# Side-chain replacements in a minibinder against a thiamine-binding protein domain

The target was a thiamine-binding protein domain-containing protein from Actinomycetota, possibly represented here by a single domain.

Target sequence: MQRVEFTIEPFVEAAPGDHVTAPVDALRSLGFDVDVGPFGSSCTVASDRVGDVVAAISRIAVAHGATHINIDIVAVDE

Starting minibinder, 81 residues: SREAMEAETKVVRKFRRMEQKYGRRARQAPPEAVEAIAEEMLEEFAGILEEAKEVLSPKALELMIEAARETYEEILAHRNQ

Co-folded model of the target and the binder:
Amino acid sequence: MQRVEFTIEPFVEAAPGDHVTAPVDALRSLGFDVDVGPFGSSCTVASDRVGDVVAAISRIAVAHGATHINIDIVAVDE
Amino acid sequence: SREAMEAETKVVRKFRRMEQKYGRRARQAPPEAVEAIAEEMLEEFAGILEEAKEVLSPKALELMIEAARETYEEILAHRNQ
């Protein structure tokens, strides 16, 4: 399993813009359990699904005006 | 404003980088080193917090403090690994 942590800038405190919500919605539509925190989001996925997750985050966030995307991928024990 | 949004974004980025750094160190450390790693994170967070007080709303600041506390406890949980 891989834990994918991601932040999509700019930061908007009260109401995250489409650059954040659209990637999250897309991941959830693909069946990933995304945990959205106040300062970033995460999901834990099978190792062979990481590429799909990264592609969805980067493509959709950029399309919605993200200025910076940070993705951290950590192998986690099952 | 753009300047305010950028300042908030930079502080949040520093905070997230801190969480990632210390989370990674705790996962790789022997159990006996975990408490020192957690304390080191608190020292770095104190510096970030001083900057955050100038930039974040009171509500956002409260959420950041709670998130830091949660990360601190998650790090300490590695003592039993």

The target's site combined a strand surface (E5, T7, E9, H68, N70, D72, V74) with loops bearing P10, F11, V12, E13, P38 and F39. The binder laid helix 1 across strands and loops, while helix 3 and the loop before it met target E13, P38 and F39.

All structures and binding outcomes here were computed, not measured. Each step modified the best design so far, called the parent.

## Step 1: R16K/Q20R

R16K/Q20R was predicted to stabilize the complex. In helix 1, K16 kept the salt bridge to target E5 and the contacts with T7 and F39, but lost arginine's hydrogen bond to the F39 backbone. R20 gave up glutamine's hydrogen bond to target N70, lay against N70 and D72, and formed its own salt bridge to E5. Added positive charge plausibly suited these acidic strands, although neither replacement was tested alone. Both were carried forward.

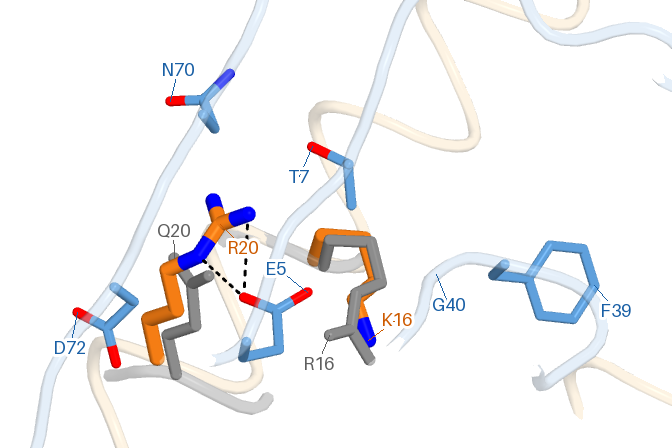
R16K/Q20R near target E5, T7, F39, N70 and D72, with old side chains gray, new ones orange and target residues blue. Here and below, any dashes link polar atoms that lie close in one sampled model; a bond that most other predictions lack is treated as absent in the text.

## Step 2: E8W

Predicted affinity following E8W turned out lower. Binder E8, in helix 1, had sat near the like-charged target E13. Tryptophan removed that repulsion and rested against target F11 and E13, so its bulk may have cost more than the new contacts returned. The parent was kept.

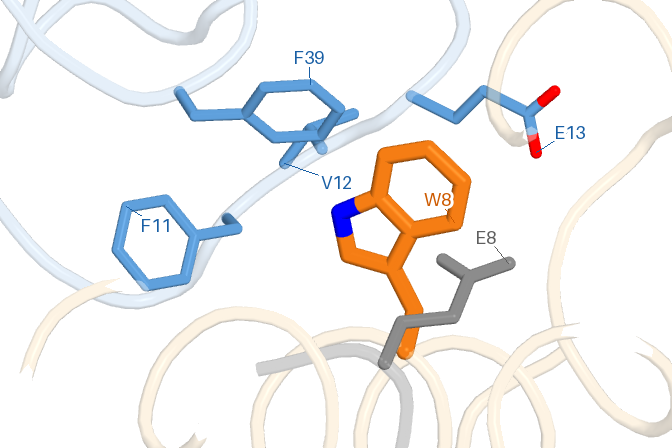
E8W beside target F11, V12, E13 and F39.

## Step 3: A67E

Carrying A67E, the binder was expected to attach more firmly. A67 in helix 3 had made no consistent target contact, and glutamate only grazed target P38 and F39, too little to explain the gain. A67E joined the parent.

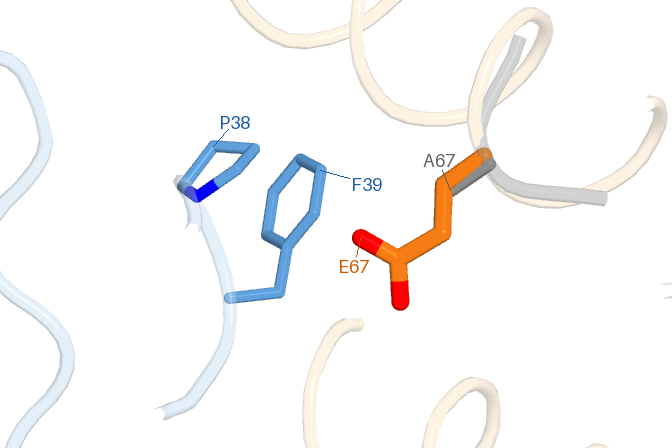
A67E with target P38 and F39.

## Step 4: R13I/A60K

Versus the parent, R13I/A60K was predicted to be a far weaker binder and was dropped. R13 in helix 1 had formed a salt bridge with target E9, and A60 in helix 3 had sat against target E13. The variant could not be placed reliably on the target. Either the lost charge pair or crowding by lysine could have been responsible.

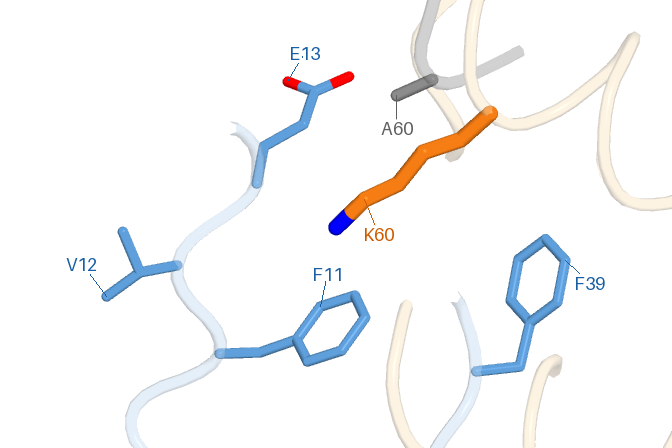
A60K near target F11, V12, E13 and F39.

## Step 5: V12Y/L63V

Under V12Y/L63V, modelled affinity fell steeply, and the parent stood. Binder V12 had nestled against target F11 and F39, while L63 in helix 3 covered target P38 and F39. No dependable binding arrangement emerged. Tyrosine may have overfilled the space by the aromatic rings, but its effect could not be separated from shortening L63.

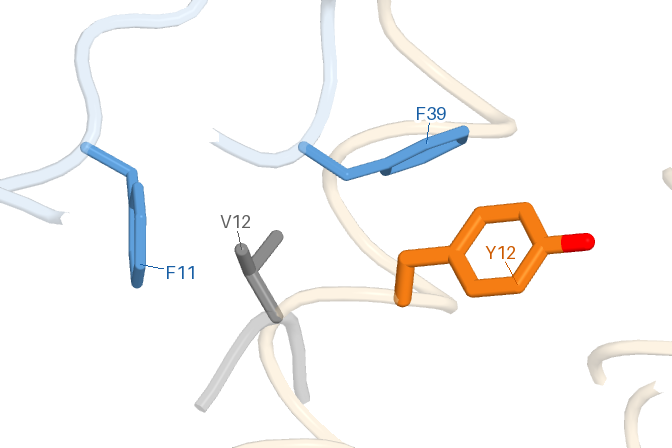
V12Y with target F11 and F39.

## Step 6: E8S

Computationally, the binder carrying E8S bound more favorably than the parent. Serine removed the negative charge near target E13 and touched target F11, while binder S57 gained a backbone hydrogen bond to E13. Since tryptophan had also removed the charge, the preference here seemed to be for a residue both neutral and small. E8S was retained.

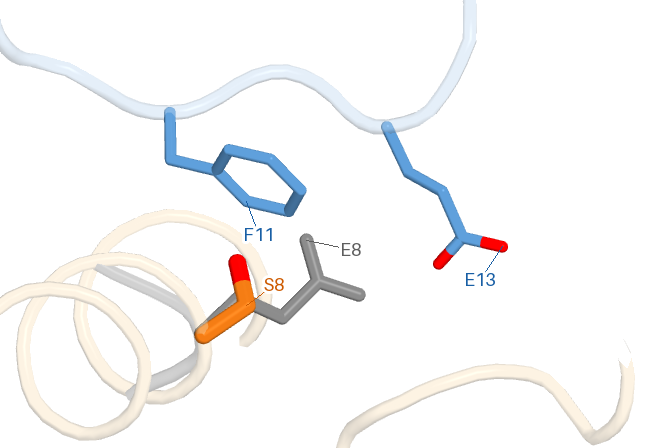
E8S beside target F11 and E13.

## Step 7: R17N/Y22H

R17N/Y22H stabilized the modelled complex. Neither helix 1 position held a lasting target contact before or after, so the interface offered no explanation. Both replacements passed into the parent.

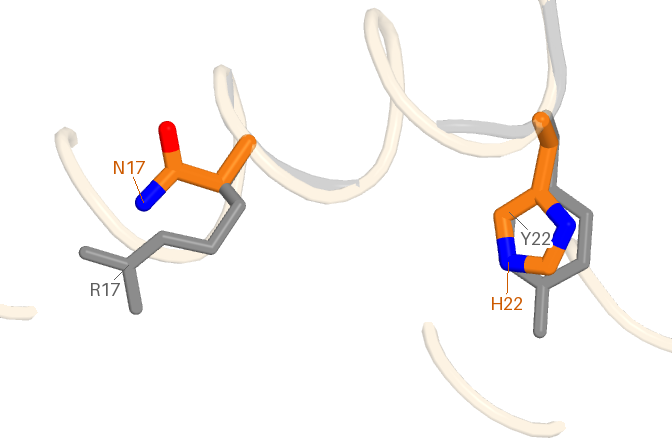
R17N/Y22H, with no target residue near enough to be drawn.

## Step 8: T9I/M64Y

Predicted affinity after T9I/M64Y was much lower, and the pair was set aside. T9 in helix 1 had contacted target E9 and hydrogen-bonded to the F11 backbone, and M64 in helix 3 had leaned on target F39. The variant's placement was uncertain. Isoleucine lacks threonine's hydroxyl and tyrosine is bulkier and stiffer than methionine, so either could have spoiled the fit.

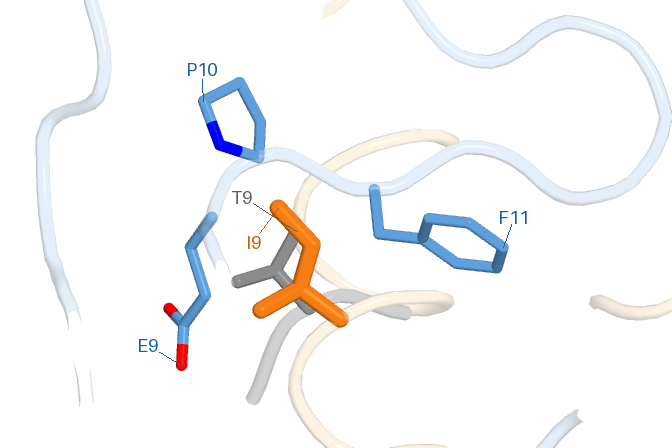
T9I near target E9, P10 and F11.

## Step 9: K16W

With K16W, the binder was expected to attach less firmly. In this parent, K16 lay against target T7 and F39. Tryptophan left F39 and spread over target E5, F6, T7, N70 and D72. Binder R13 and F15 gained packing contacts, but R20 lost its hydrogen bond to target T7 and its contact with N70. The ring apparently intruded on R20's space, besides removing a positive charge near the acidic strands. K16 stayed.

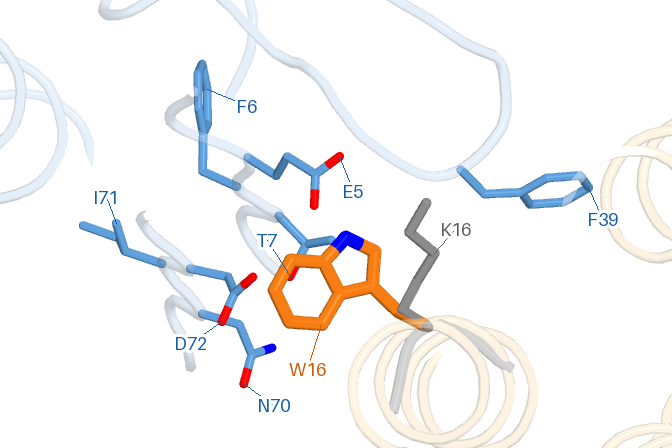
K16W among target E5, T7, F39, N70 and D72.

## Step 10: R20M/L56Y

R20M/L56Y was modelled as a much weaker binder than the parent and was not kept. M20 touched only target D72, losing arginine's salt bridge to E5, hydrogen bond to T7 and contact with N70. In the binder's loop, Y56 pressed against target F11 and E13, which leucine had only brushed, and contacts also shifted at binder M5, S8 and F15. Losing R20's polar network was a plausible cost, though tyrosine may have contributed.

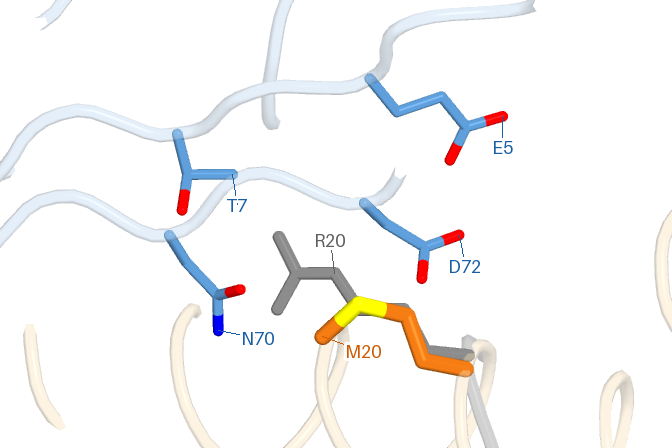
R20M with target E5, T7, N70 and D72.

## Step 11: T9A

Under T9A, computed affinity dropped sharply. Alanine still touched target E9 but could not hydrogen-bond to the F11 backbone. Binder M5 also lost target P10, and R20 lost its hydrogen bond to target T7. This suggested that the threonine hydroxyl helped position helix 1 across the site. T9 remained.

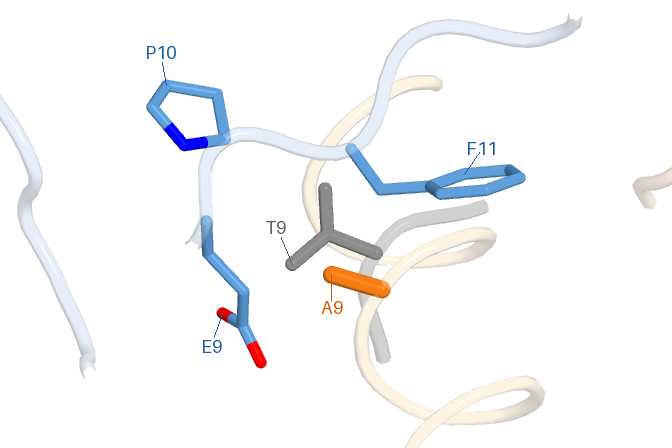
T9A beside target E9, P10 and F11.

## Step 12: R13K

Computationally, R13K bound unfavorably compared with the parent. Lysine preserved the salt bridge to target E9, so the contacts did not account for the loss. Arginine's broad guanidinium group may pair better with this carboxylate. R13 was kept.

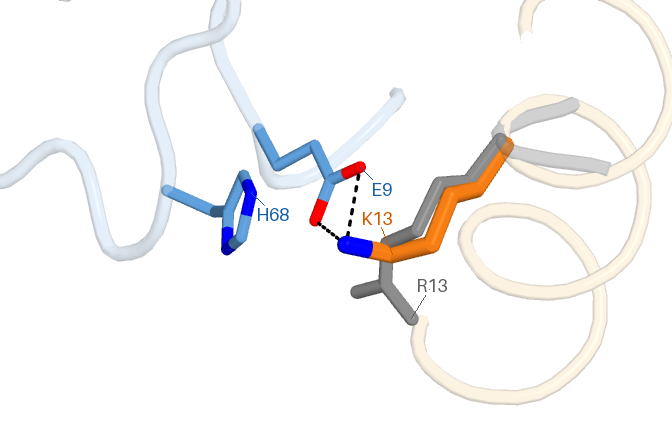
R13K near target E9 and H68.

## Step 13: E67Y

E67Y was predicted to destabilize the complex. Tyrosine settled on target P38, where glutamate had only skimmed P38 and F39, and binder K16 regained its salt bridge to target E5. These apparent gains left the result unexplained. E67 stayed.

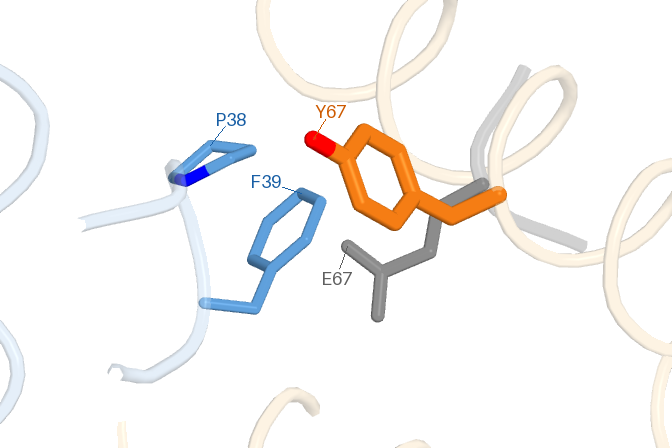
E67Y with target P38 and F39.

## Step 14: R20T

Modelled affinity following R20T came out lower, so R20 remained. Threonine scarcely reached target D72 and lost the interactions with E5, T7 and N70. This single replacement supported the inference that binder position 20 needed length and positive charge to engage the strands.

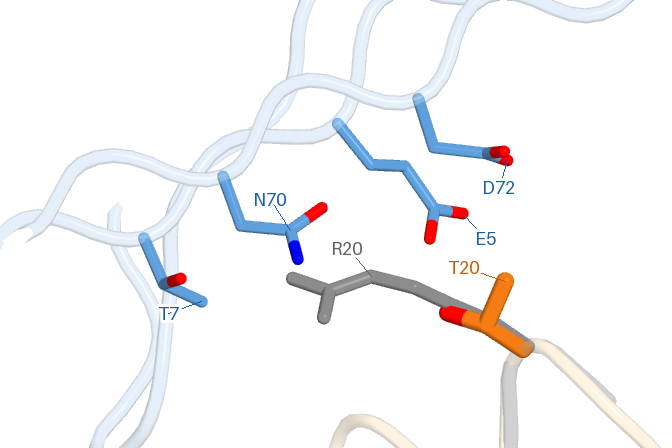
R20T near target E5, T7, N70 and D72.

## Step 15: M5Q/L63A

Carrying M5Q/L63A, the binder was expected to attach about as firmly as the parent, which was retained. Q5 in helix 1 still met target P10, and A63 still met target P38 and F39. Both positions appeared tolerant, making V12Y the likelier cause of the loss in step 5, though not a proven one.

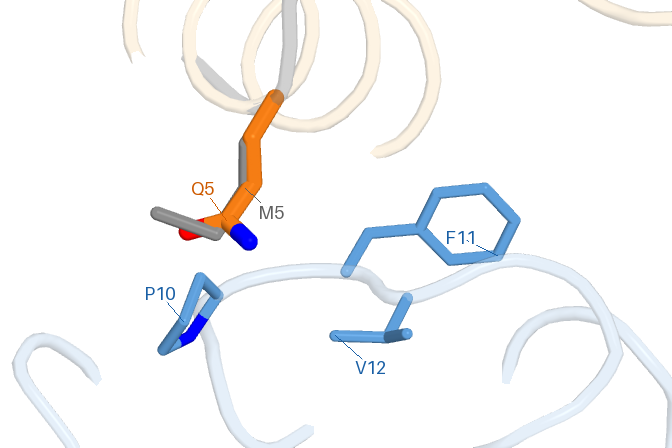
M5Q beside target P10, F11 and V12.

## Step 16: M5I

Versus the parent, M5I was predicted to be a roughly equal binder and was not adopted. The side chain's contact moved from target P10 to target V12, and binder S8 gained a hydrogen bond to the target's F11 backbone. This edge of the interface seemed to accept several arrangements.

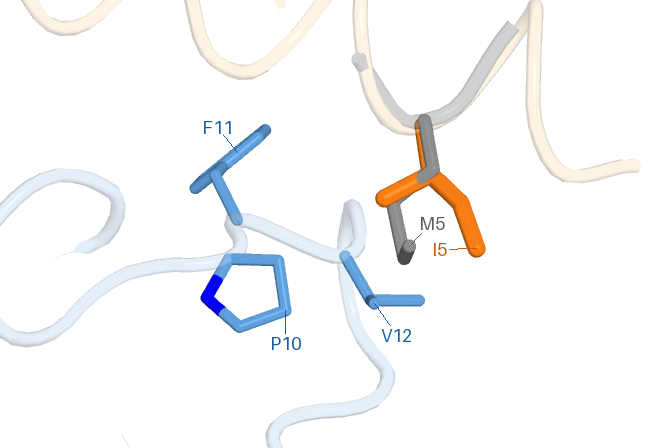
M5I with target P10, F11 and V12.

## Step 17: V12T/S57Y

Under V12T/S57Y, predicted affinity moved far downward, and the parent stood. Binder T12 still contacted target F11 and F39, but brought a hydroxyl to their nonpolar rings. In the binder's loop, Y57 kept the backbone hydrogen bond to target E13 but traded serine's side-chain hydrogen bond for packing. New contacts at binder M5, S8 and F15 did not compensate. Either replacement could have caused the loss.

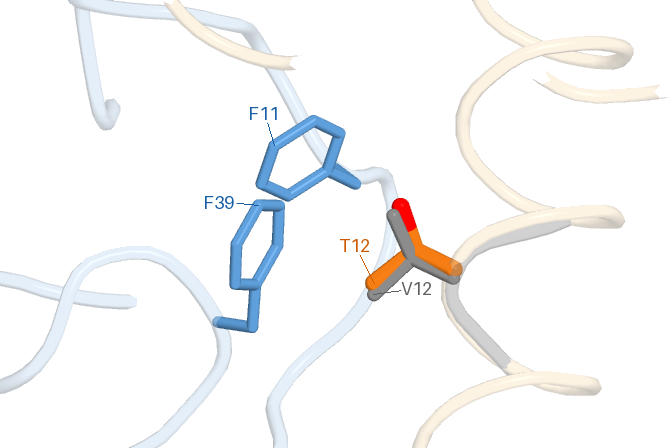
V12T with target F11 and F39.

## The design carrying E8S/R16K/R17N/Q20R/Y22H/A67E

The parent established in step 7 ranked best overall. Its interface was confidently modelled, and its predicted binding was far better than that of the start.

Final sequence: SREAMEASTKVVRKFKNMERKHGRRARQAPPEAVEAIAEEMLEEFAGILEEAKEVLSPKALELMIEEARETYEEILAHRNQ

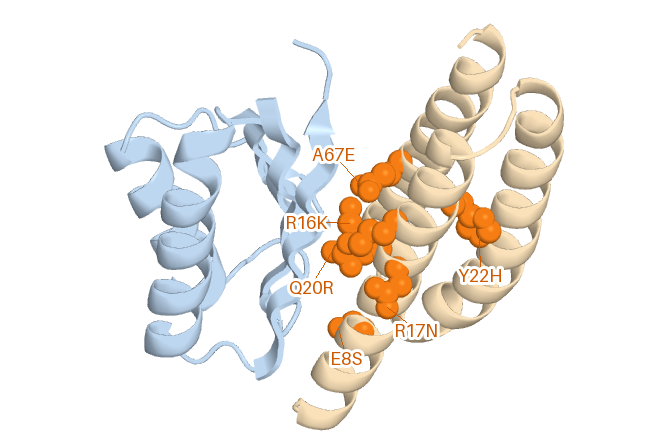
The whole final complex, with the target pale blue, the binder pale orange and side chains that differ from the start as orange spheres.

## What this target wants from a binder

Along the target's acidic strands, the predictions favored long, positive binder side chains: R13 facing target E9, and R20 spanning target E5, T7, N70 and D72, with K16 alongside. At the target's loops, they favored binder T9 for its hydrogen bond to the F11 backbone, and a small, neutral residue at position 8. Compact, nonpolar V12, flexible M64 and small S57 and A60 also looked worth preserving in the binder, though that evidence came only from paired replacements.

Binder positions 5 and 63 appeared permissive, while E67 and the N17/H22 pair were favored for unclear reasons. The predictions argued against removing the hydroxyl at binder position 9, shortening the arginines at 13 or 20, and placing large aromatics at 8, 16 or 67, even where these added contacts.